Designing a minibinder against a DUF5615 domain-containing protein

The target is a DUF5615 domain-containing protein from Limnothrix, possibly a single domain of the full protein. Its binding site lies at the C-terminal end of the sequence shown and combines helix, strand and loop.

Target sequence: MLLTPPQPVSQPRLGFYLDDSLDPAVSAALRGYGVRATRPTEVKLQNQSDATQLLFAHRHQLVFVTAEVTLVKFAGSQKDHGGVVYSPLALPIGRIVRQLLLLYETFQPTELAGKIEILS

Starting binder, 94 residues: MEELYEEILKVIEEVLKENPEYREYLKDLLDFLKRAYRHALYKEEGRLEYFIKLLRRLLGVIRRGASREAGEEEKKIDEELDRRIEEVIKKYEQ

The two are predicted to dock like this:
């Protein structure tokens, strides 16, 4: 399994905040692999601004995942965020999950902070 | 560092060409390789060392994936990737 638990000498592991533009199956799959994944409704942010949700993700050390170009542009103008992943709507759910798991397995949160990653 | 990147890219592309039924998996690895290289380019110092570090993390993922229950053919592909990528990395770790 991609999520088998070898015990590396620890660094904090990535977690993801997946906004409402993402199919709920993505967060469910990530949680099935033992990866921290949060949706807006689970933290009562579903009706809050992009800025509020981005700040929440940053404060909780979660990488923000979105299919909304406007959020990506907003985050690019600020730079003060914990990392943003843009996932085009056309990508199959399985591809999205695999690419997020690759990020989870290979990057530390500090390596993604302030960065915009584009899935393809 | 560019030479290391190009050699790893070639390995993955050759495996993809030989195994088109695993196209989606192998394309995910190619996309990750390109991402890792871009992140290494962000470094002001120690670019090669950092890129090798990211490649070693990718190998860890491939090795863990080799134990997936999907079948013997997927396991063989991951074992070939592991071997060939390890051989390339070792050239640059001197």
């Amino acid at each position: 399994m991609l999520l088998t638990p070898p015990q590396p000498v620890s660094q904090p592991r990535l977690g993801f905040y997946l906004d409402d533009s993402l199919d709920p199956a993505v967060s469910a799959a990530l949680r099935g692999y033992g990866v921290r994944a949060t949706r807006p409704t689970e933290v009562k942010l579903q009706n809050q601004s992009d800025a509020t949700q981005l700040l929440f993700a940053h404060r909780h050390q979660l990488v923000f995942v979105t299919a909304e170009v406007t959020l990506v542009k907003f985050a690019g103008s600020q730079k003060d965020h914990g990392g943003v992943v843009y996932s085009p709507l056309a990508l199959p759910i399985g591809r999205i999950v695999r690419q997020l798991l690759l990020l989870y397995e290979t990057f530390q949160p500090t390596e993604l902070a302030g960065k915009i990653e584009i899935l393809s | 560092m560019e030479e290391l990147y190009e050699e790893i890219l070639k390995v993955i592309e050759e495996v993809l060409k030989e195994n088109p039924e695993y196209r989606e998996y192998l394309k995910d690895l190619l996309d990750f390789l390109k991402r890792a290289y871009r992140h290494a380019l962000y470094k002001e110092e120690g670019r090669l060392e950092y890129f090798i570090k990211l490649l070693r993390r990718l190998l860890g993922v491939i090795r863990r994936g080799a134990s997936r229950e999907a079948g013997e053919e997927e396991k063989k592909i991951d074992e070939e990737l592991d071997r060939r990528i390890e051989e390339v990395i070792k050239k640059y770790e001197q």

All structures and binding effects described here come from computational prediction rather than experiment.

The target offers basic residues (Arg95, Arg98, Lys115), acidic ones (Glu105, Glu111, Glu117) and a hydrophobic patch (Leu102, Leu103, Phe107). The binder meets them with its second and third helices. Below, residues numbered 95 or higher belong to the target, and lower numbers to the binder. Each mutant is built on and compared with the reference, the best design so far.

The first mutant, R57Q with L58M, is predicted to diminish binding greatly. On helix 3, Arg57 forms a salt bridge with the target's Glu111 and a hydrogen bond to the Thr106 backbone, whereas neutral Gln57 only rests against Thr106. Met58 loses leucine's faint contact with Leu102 and Thr106. Binder Lys53 takes over the salt bridge, so the contacts do not clearly explain a loss this large.

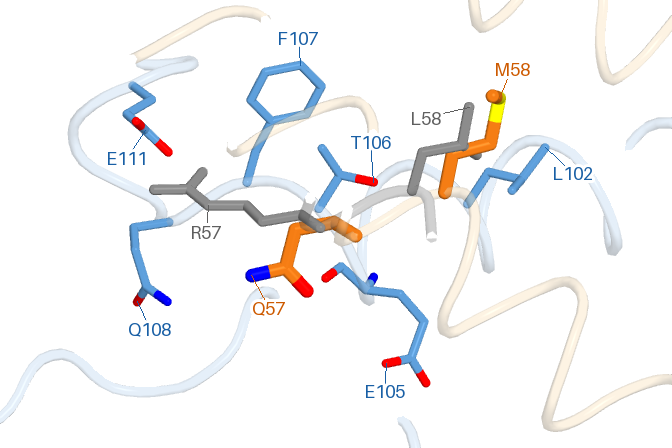
R57Q and L58M near target Thr106 and Glu111, with old side chains in gray, new ones in orange and target residues in blue. The close-ups each come from a single predicted structure, whose polar contacts are dashed; the text follows the consensus of the predictions, so the two can differ.

Combining F32W and R35I on helix 2 is predicted to boost binding greatly. Trp32 keeps phenylalanine's packing against Leu102 and Thr106, gives up Phe107 and adds a hydrogen bond to Thr106. Ile35 sacrifices arginine's salt bridge to Glu117 and its bond to the Ile118 backbone, but lies against Leu103 as well as Phe107 and Glu117. A better match to the hydrophobic patch is a plausible reason, though neither substitution can be credited alone. This mutant becomes the reference.

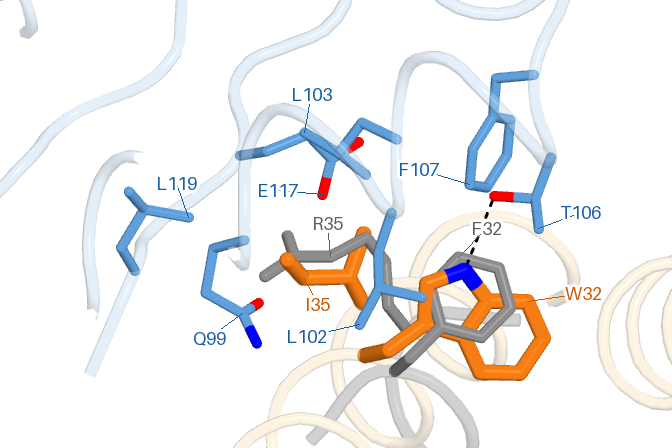
F32W and R35I beside target Leu102, Leu103, Thr106 and Phe107.

With W32Y and R38Y, the design is expected to be a much weaker binder. Tyr32 leaves Thr106 for Gln99, Leu102 and Leu103, bonding to the Gln99 backbone, while binder Ile35 loses Leu103 and Glu117. Tyr38 offers nothing lasting in place of arginine's salt bridge to Glu117. Either the rearranged packing or the missing charge could be responsible.

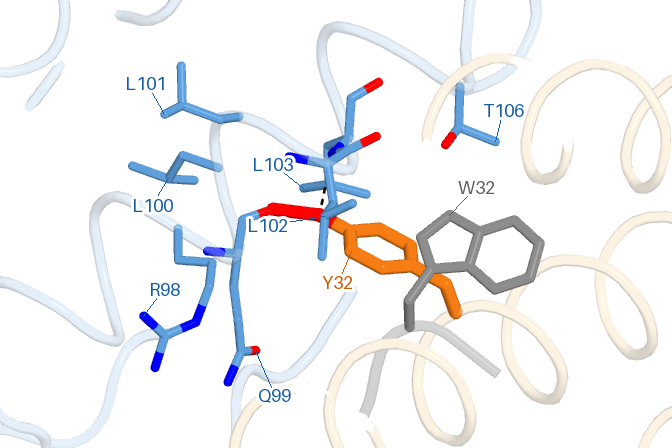
W32Y among target Gln99, Leu102, Leu103 and Thr106.

The pair D28S and R57P is predicted to diminish binding sharply. In the reference, Asp28 on helix 2 pairs with the target's Arg95 and Arg98. The mutant cannot be placed reliably on the target, so its contacts are unknown. In general terms, serine removes a complementary charge, and proline, lacking a backbone NH, may disrupt helix 3.

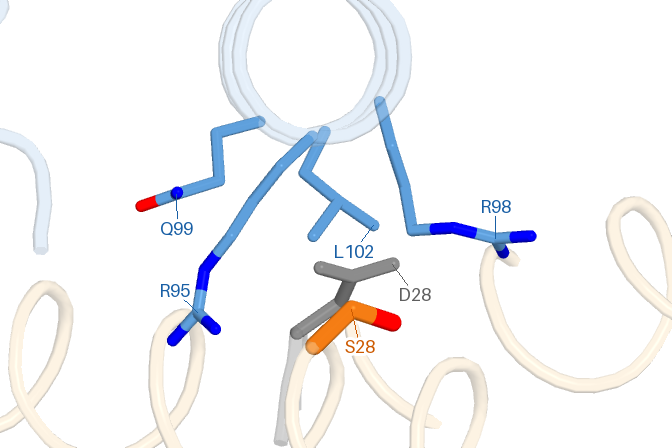
D28S near target Arg95, Arg98 and Gln99.

A mutant carrying L58M and R64S is expected to be a far weaker binder. Position 58 only grazes the target as either leucine or methionine. Ser64 is short and neutral, and loses arginine's salt bridge to Glu105. That loss may matter, but L58M has now appeared in two poor mutants and could carry its own cost.

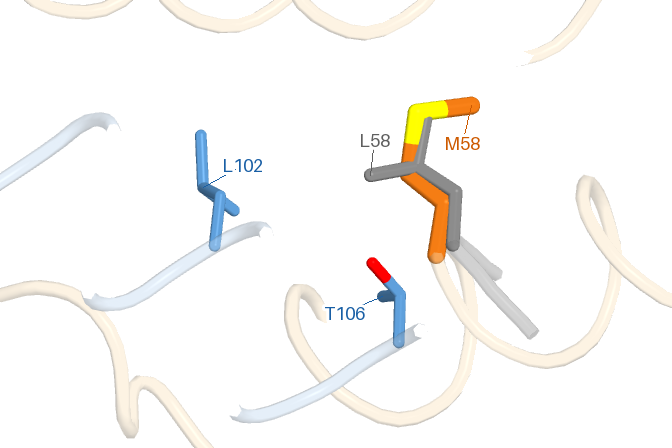
L58M with target Leu102 and Thr106.

Introducing Y50H and R57H is predicted to diminish binding greatly. Both original helix 3 residues engage the target's Glu111, Tyr50 through packing and a hydrogen bond, Arg57 through a salt bridge. Histidine is shorter and mostly uncharged, so the double change may leave Glu111 poorly partnered. The modelled complex is too uncertain to confirm this.

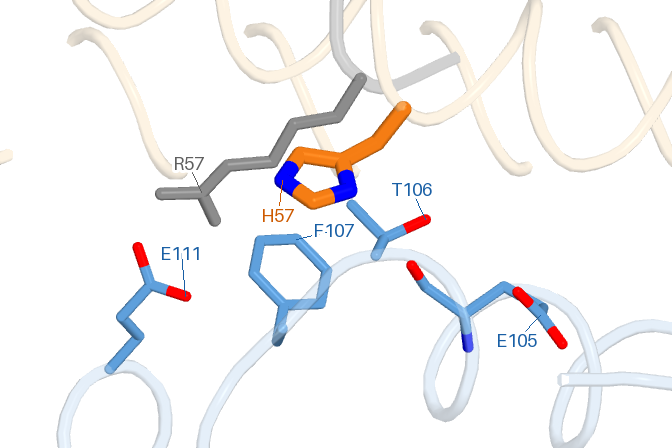
R57H near target Thr106 and Glu111.

D28W together with L29Y gives what is expected to be a much weaker binder. Trp28 lies against Arg98 and Leu102 but cannot reproduce aspartate's salt bridges to Arg95 and Arg98. Next door on helix 2, Tyr29 loses leucine's contact with Leu102. Aromatic bulk seems a poor exchange for charge pairing and the existing fit.

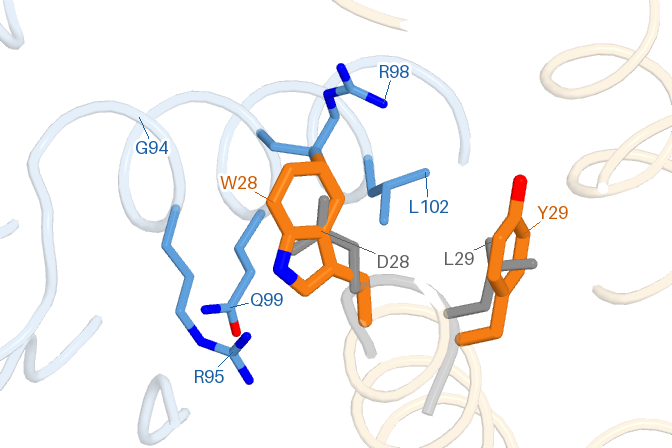
D28W and L29Y beside target Arg95, Arg98 and Leu102.

The helix 2 substitutions D31V and K34R are predicted to boost binding. Val31 trades aspartate's salt bridge to Arg95 and hydrogen bond to Ser120 for packing against Gln99, and binder Asp28 also settles against Gln99. Lys34 has no stable partner, whereas Arg34, with its branched set of donors, hydrogen-bonds to Ser120 and the Ile118 backbone. The gain could come from either position or both. This mutant becomes the reference, carrying Trp32 and Ile35 with it.

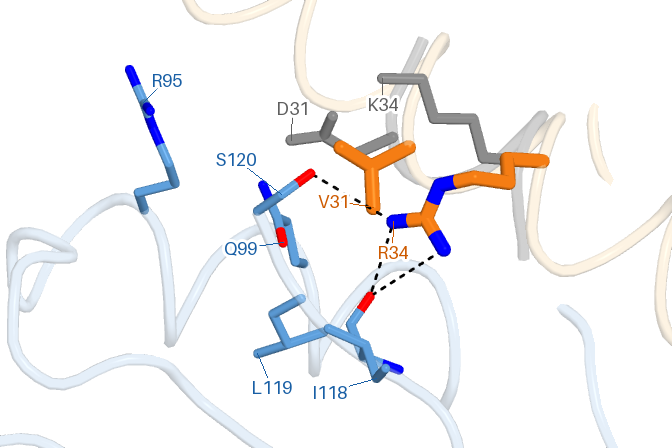
D31V and K34R near target Gln99, Ile118 and Ser120.

Adding D28Y and A36V is predicted to diminish binding substantially. Tyr28 touches Arg98, Gln99 and Leu102, but lacks aspartate's salt bridge to Arg98 and hydrogen bond to Gln99, and binder Leu29 loses Leu102. Val36 reaches Phe107 better than alanine does. Once again, added packing apparently fails to replace the acid at position 28.

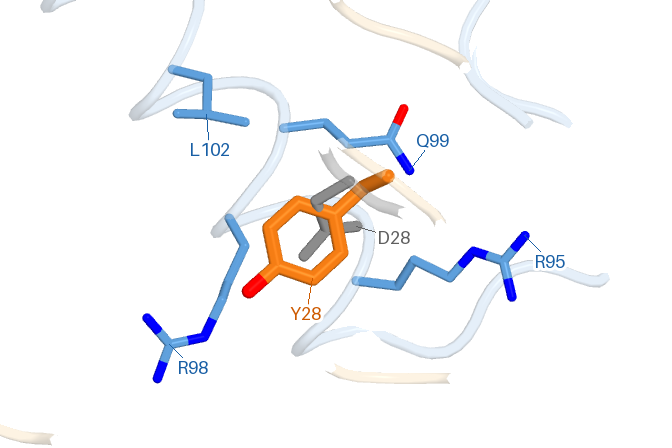
D28Y among target Arg95, Arg98, Gln99 and Leu102.

The I35V and H39Y mutant is expected to be a far weaker binder. Val35, one carbon smaller than isoleucine, no longer reaches Leu103. Further along helix 2, Tyr39 preserves histidine's packing against Phe107, Leu112, Lys115 and Glu117 and its hydrogen bond to Glu117, but loses the bond to the Glu111 backbone. Binder Arg34 also releases Ser120. These modest differences suggest a region sensitive to side-chain size.

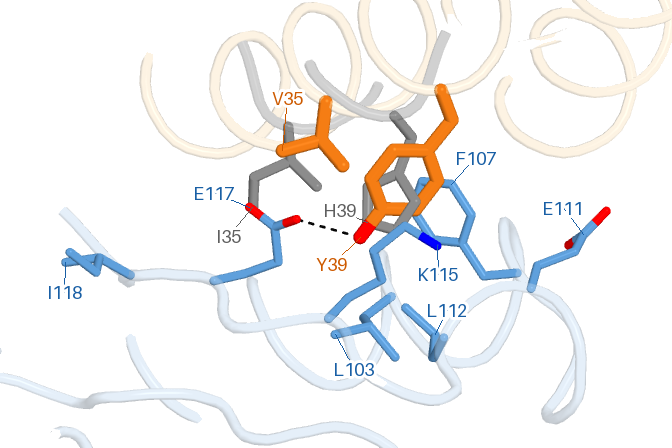
I35V and H39Y with target Leu103, Phe107, Glu111 and Glu117.

V31G paired with L54Q is predicted to diminish binding. Without a side chain, Gly31 only brushes Gln99 and Ser120, while binder Asp28 loses Gln99 and Leu29 loses Leu102. On helix 3, Gln54 still meets Phe107, as leucine does. Glycine may loosen helix 2, and a polar amide may suit the aromatic ring less well.

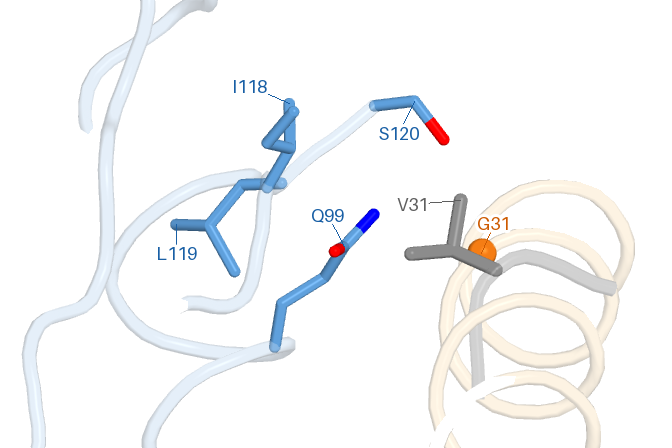
V31G near target Gln99 and Ser120.

K17E and S67K leave predicted binding essentially unchanged. Position 17 on helix 1 and position 67 on helix 3 make no persistent contact with the target before or after, which probably explains their tolerance of new charges. The reference is retained.

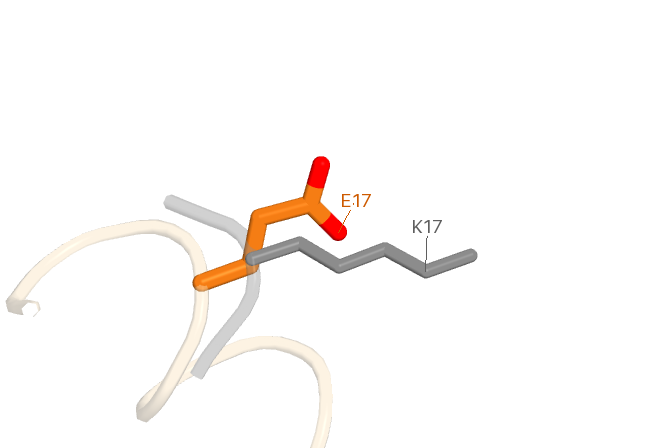
K17E, with no target residue close enough to be drawn.

With E24S and H39K, a much weaker binder is expected. Glu24 on helix 2 forms salt bridges to Arg95 and Arg98, whereas Ser24 only hydrogen-bonds to Arg95. Lys39 pairs with Glu111 but abandons the packing and hydrogen bonds of the histidine ring. The binder also sits differently on the target, perhaps because anchors at both ends of its helix 2 contact surface have changed.

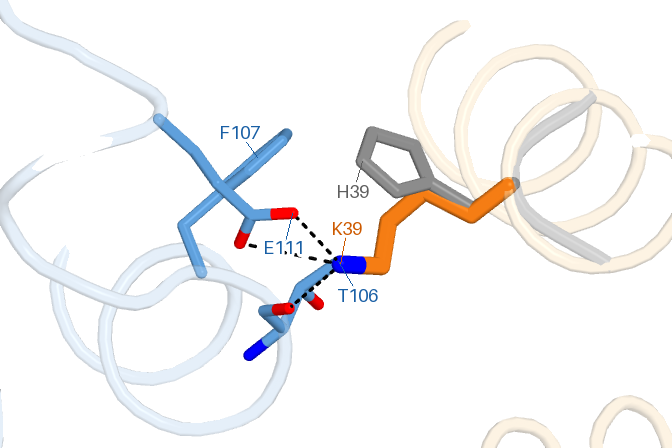
H39K near target Thr106, Phe107 and Glu111, with the old binder laid onto the new pose.

Making W32R and Y42L is predicted to diminish binding severely. In the reference, Trp32 covers Leu102 and Thr106, and Tyr42, late in helix 2, rests against Lys115. No dependable arrangement emerges for the mutant. Arginine would bring a charge to the hydrophobic patch and leucine would remove a ring from beside the lysine, either of which might be costly.

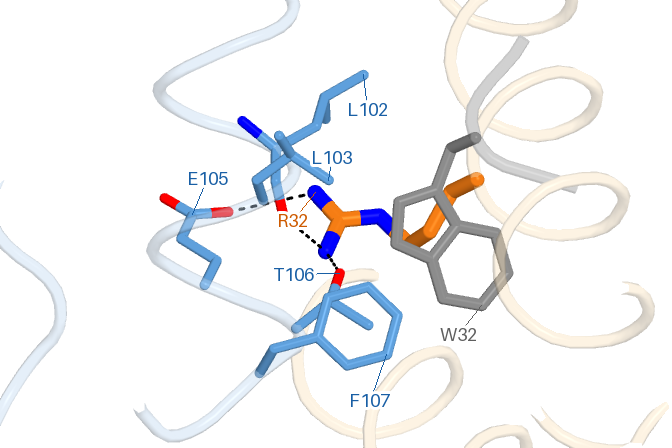
W32R beside target Leu102, Leu103 and Thr106.

The combination of R34H and R57T is expected to bind about as well as the reference, which stays in place. His34 loses the bonds to Ile118 and Ser120. Thr57 merely skims Glu105 and Thr106, without arginine's backbone bond or its salt bridge to Glu111. The contacts do not explain why so much can be lost at no apparent cost. The result cautions against treating either arginine as essential, or blaming earlier losses simply on the removal of Arg57.

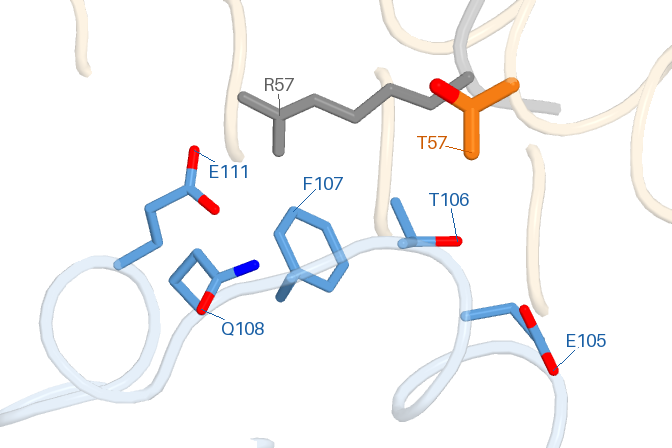
R57T near target Glu105, Thr106 and Glu111.

V31S with I35L makes little difference to predicted binding and is not carried forward. Ser31 keeps valine's contact with Gln99 and adds hydrogen bonds to Arg95 and the Ser120 backbone. Leu35 reaches Leu103, Phe107 and Glu117 just as isoleucine does, suggesting that size matters more here than branching. Binder Asp28 loses Gln99 and Leu29 loses Leu102, so those same losses may not by themselves account for the outcome of V31G with L54Q.

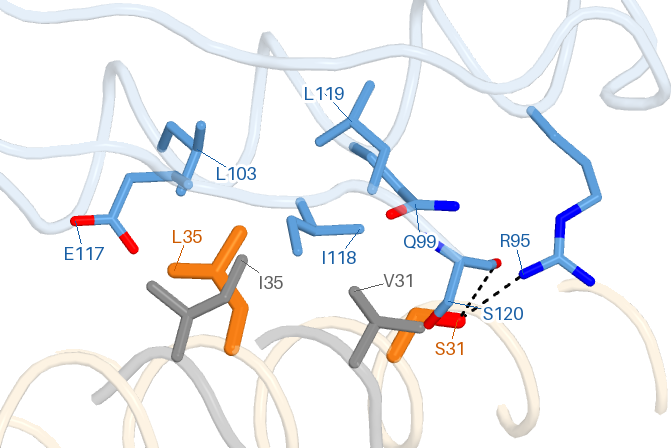
V31S and I35L among target Arg95, Gln99, Leu103 and Ser120.

The best design overall carries D31V, F32W, K34R and R35I, all on helix 2. It is expected to be a much stronger binder than the starting design, and its interface is predicted with confidence.

Final sequence: MEELYEEILKVIEEVLKENPEYREYLKDLLVWLRIAYRHALYKEEGRLEYFIKLLRRLLGVIRRGASREAGEEEKKIDEELDRRIEEVIKKYEQ

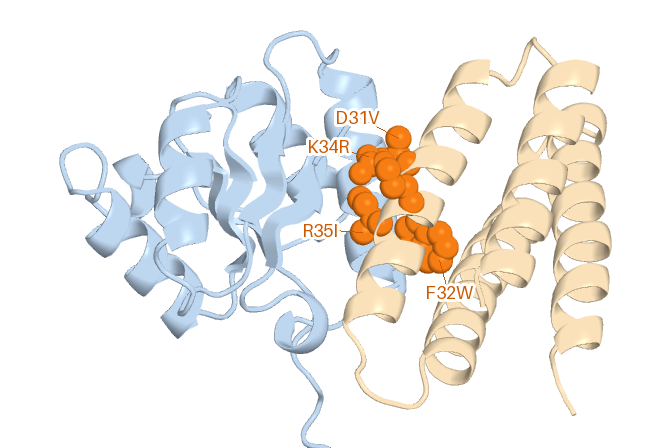
The final complex, with the target in pale blue, the binder in pale orange and side chains that differ from the start as orange spheres.

Because the substitutions come in pairs, what this target wants at each position remains an inference. At the center of the interface, the predictions favor tryptophan at binder position 32, packing on Leu102 and bonding to Thr106, and isoleucine or leucine at 35, large enough to reach Leu103. They also favor histidine at 39, whose compact ring combines packing with hydrogen bonds to Glu111 and Glu117.

Around that center, the predictions favor complementary charges: binder Glu24 and Asp28 facing the target's arginines, Arg38 facing Glu117 and Arg64 facing Glu105. Binder Tyr42, Tyr50 and Leu54 supply packing that appears worth keeping. Position 31 accepts valine or serine in the combinations tried, and positions 34 and 57 tolerate histidine and threonine together. The predictions disfavor designs that remove the acids at 24 or 28, put tyrosine or arginine at 32, shrink residue 35, replace His39, put methionine at 58, or bring glycine or proline into the contacting helices.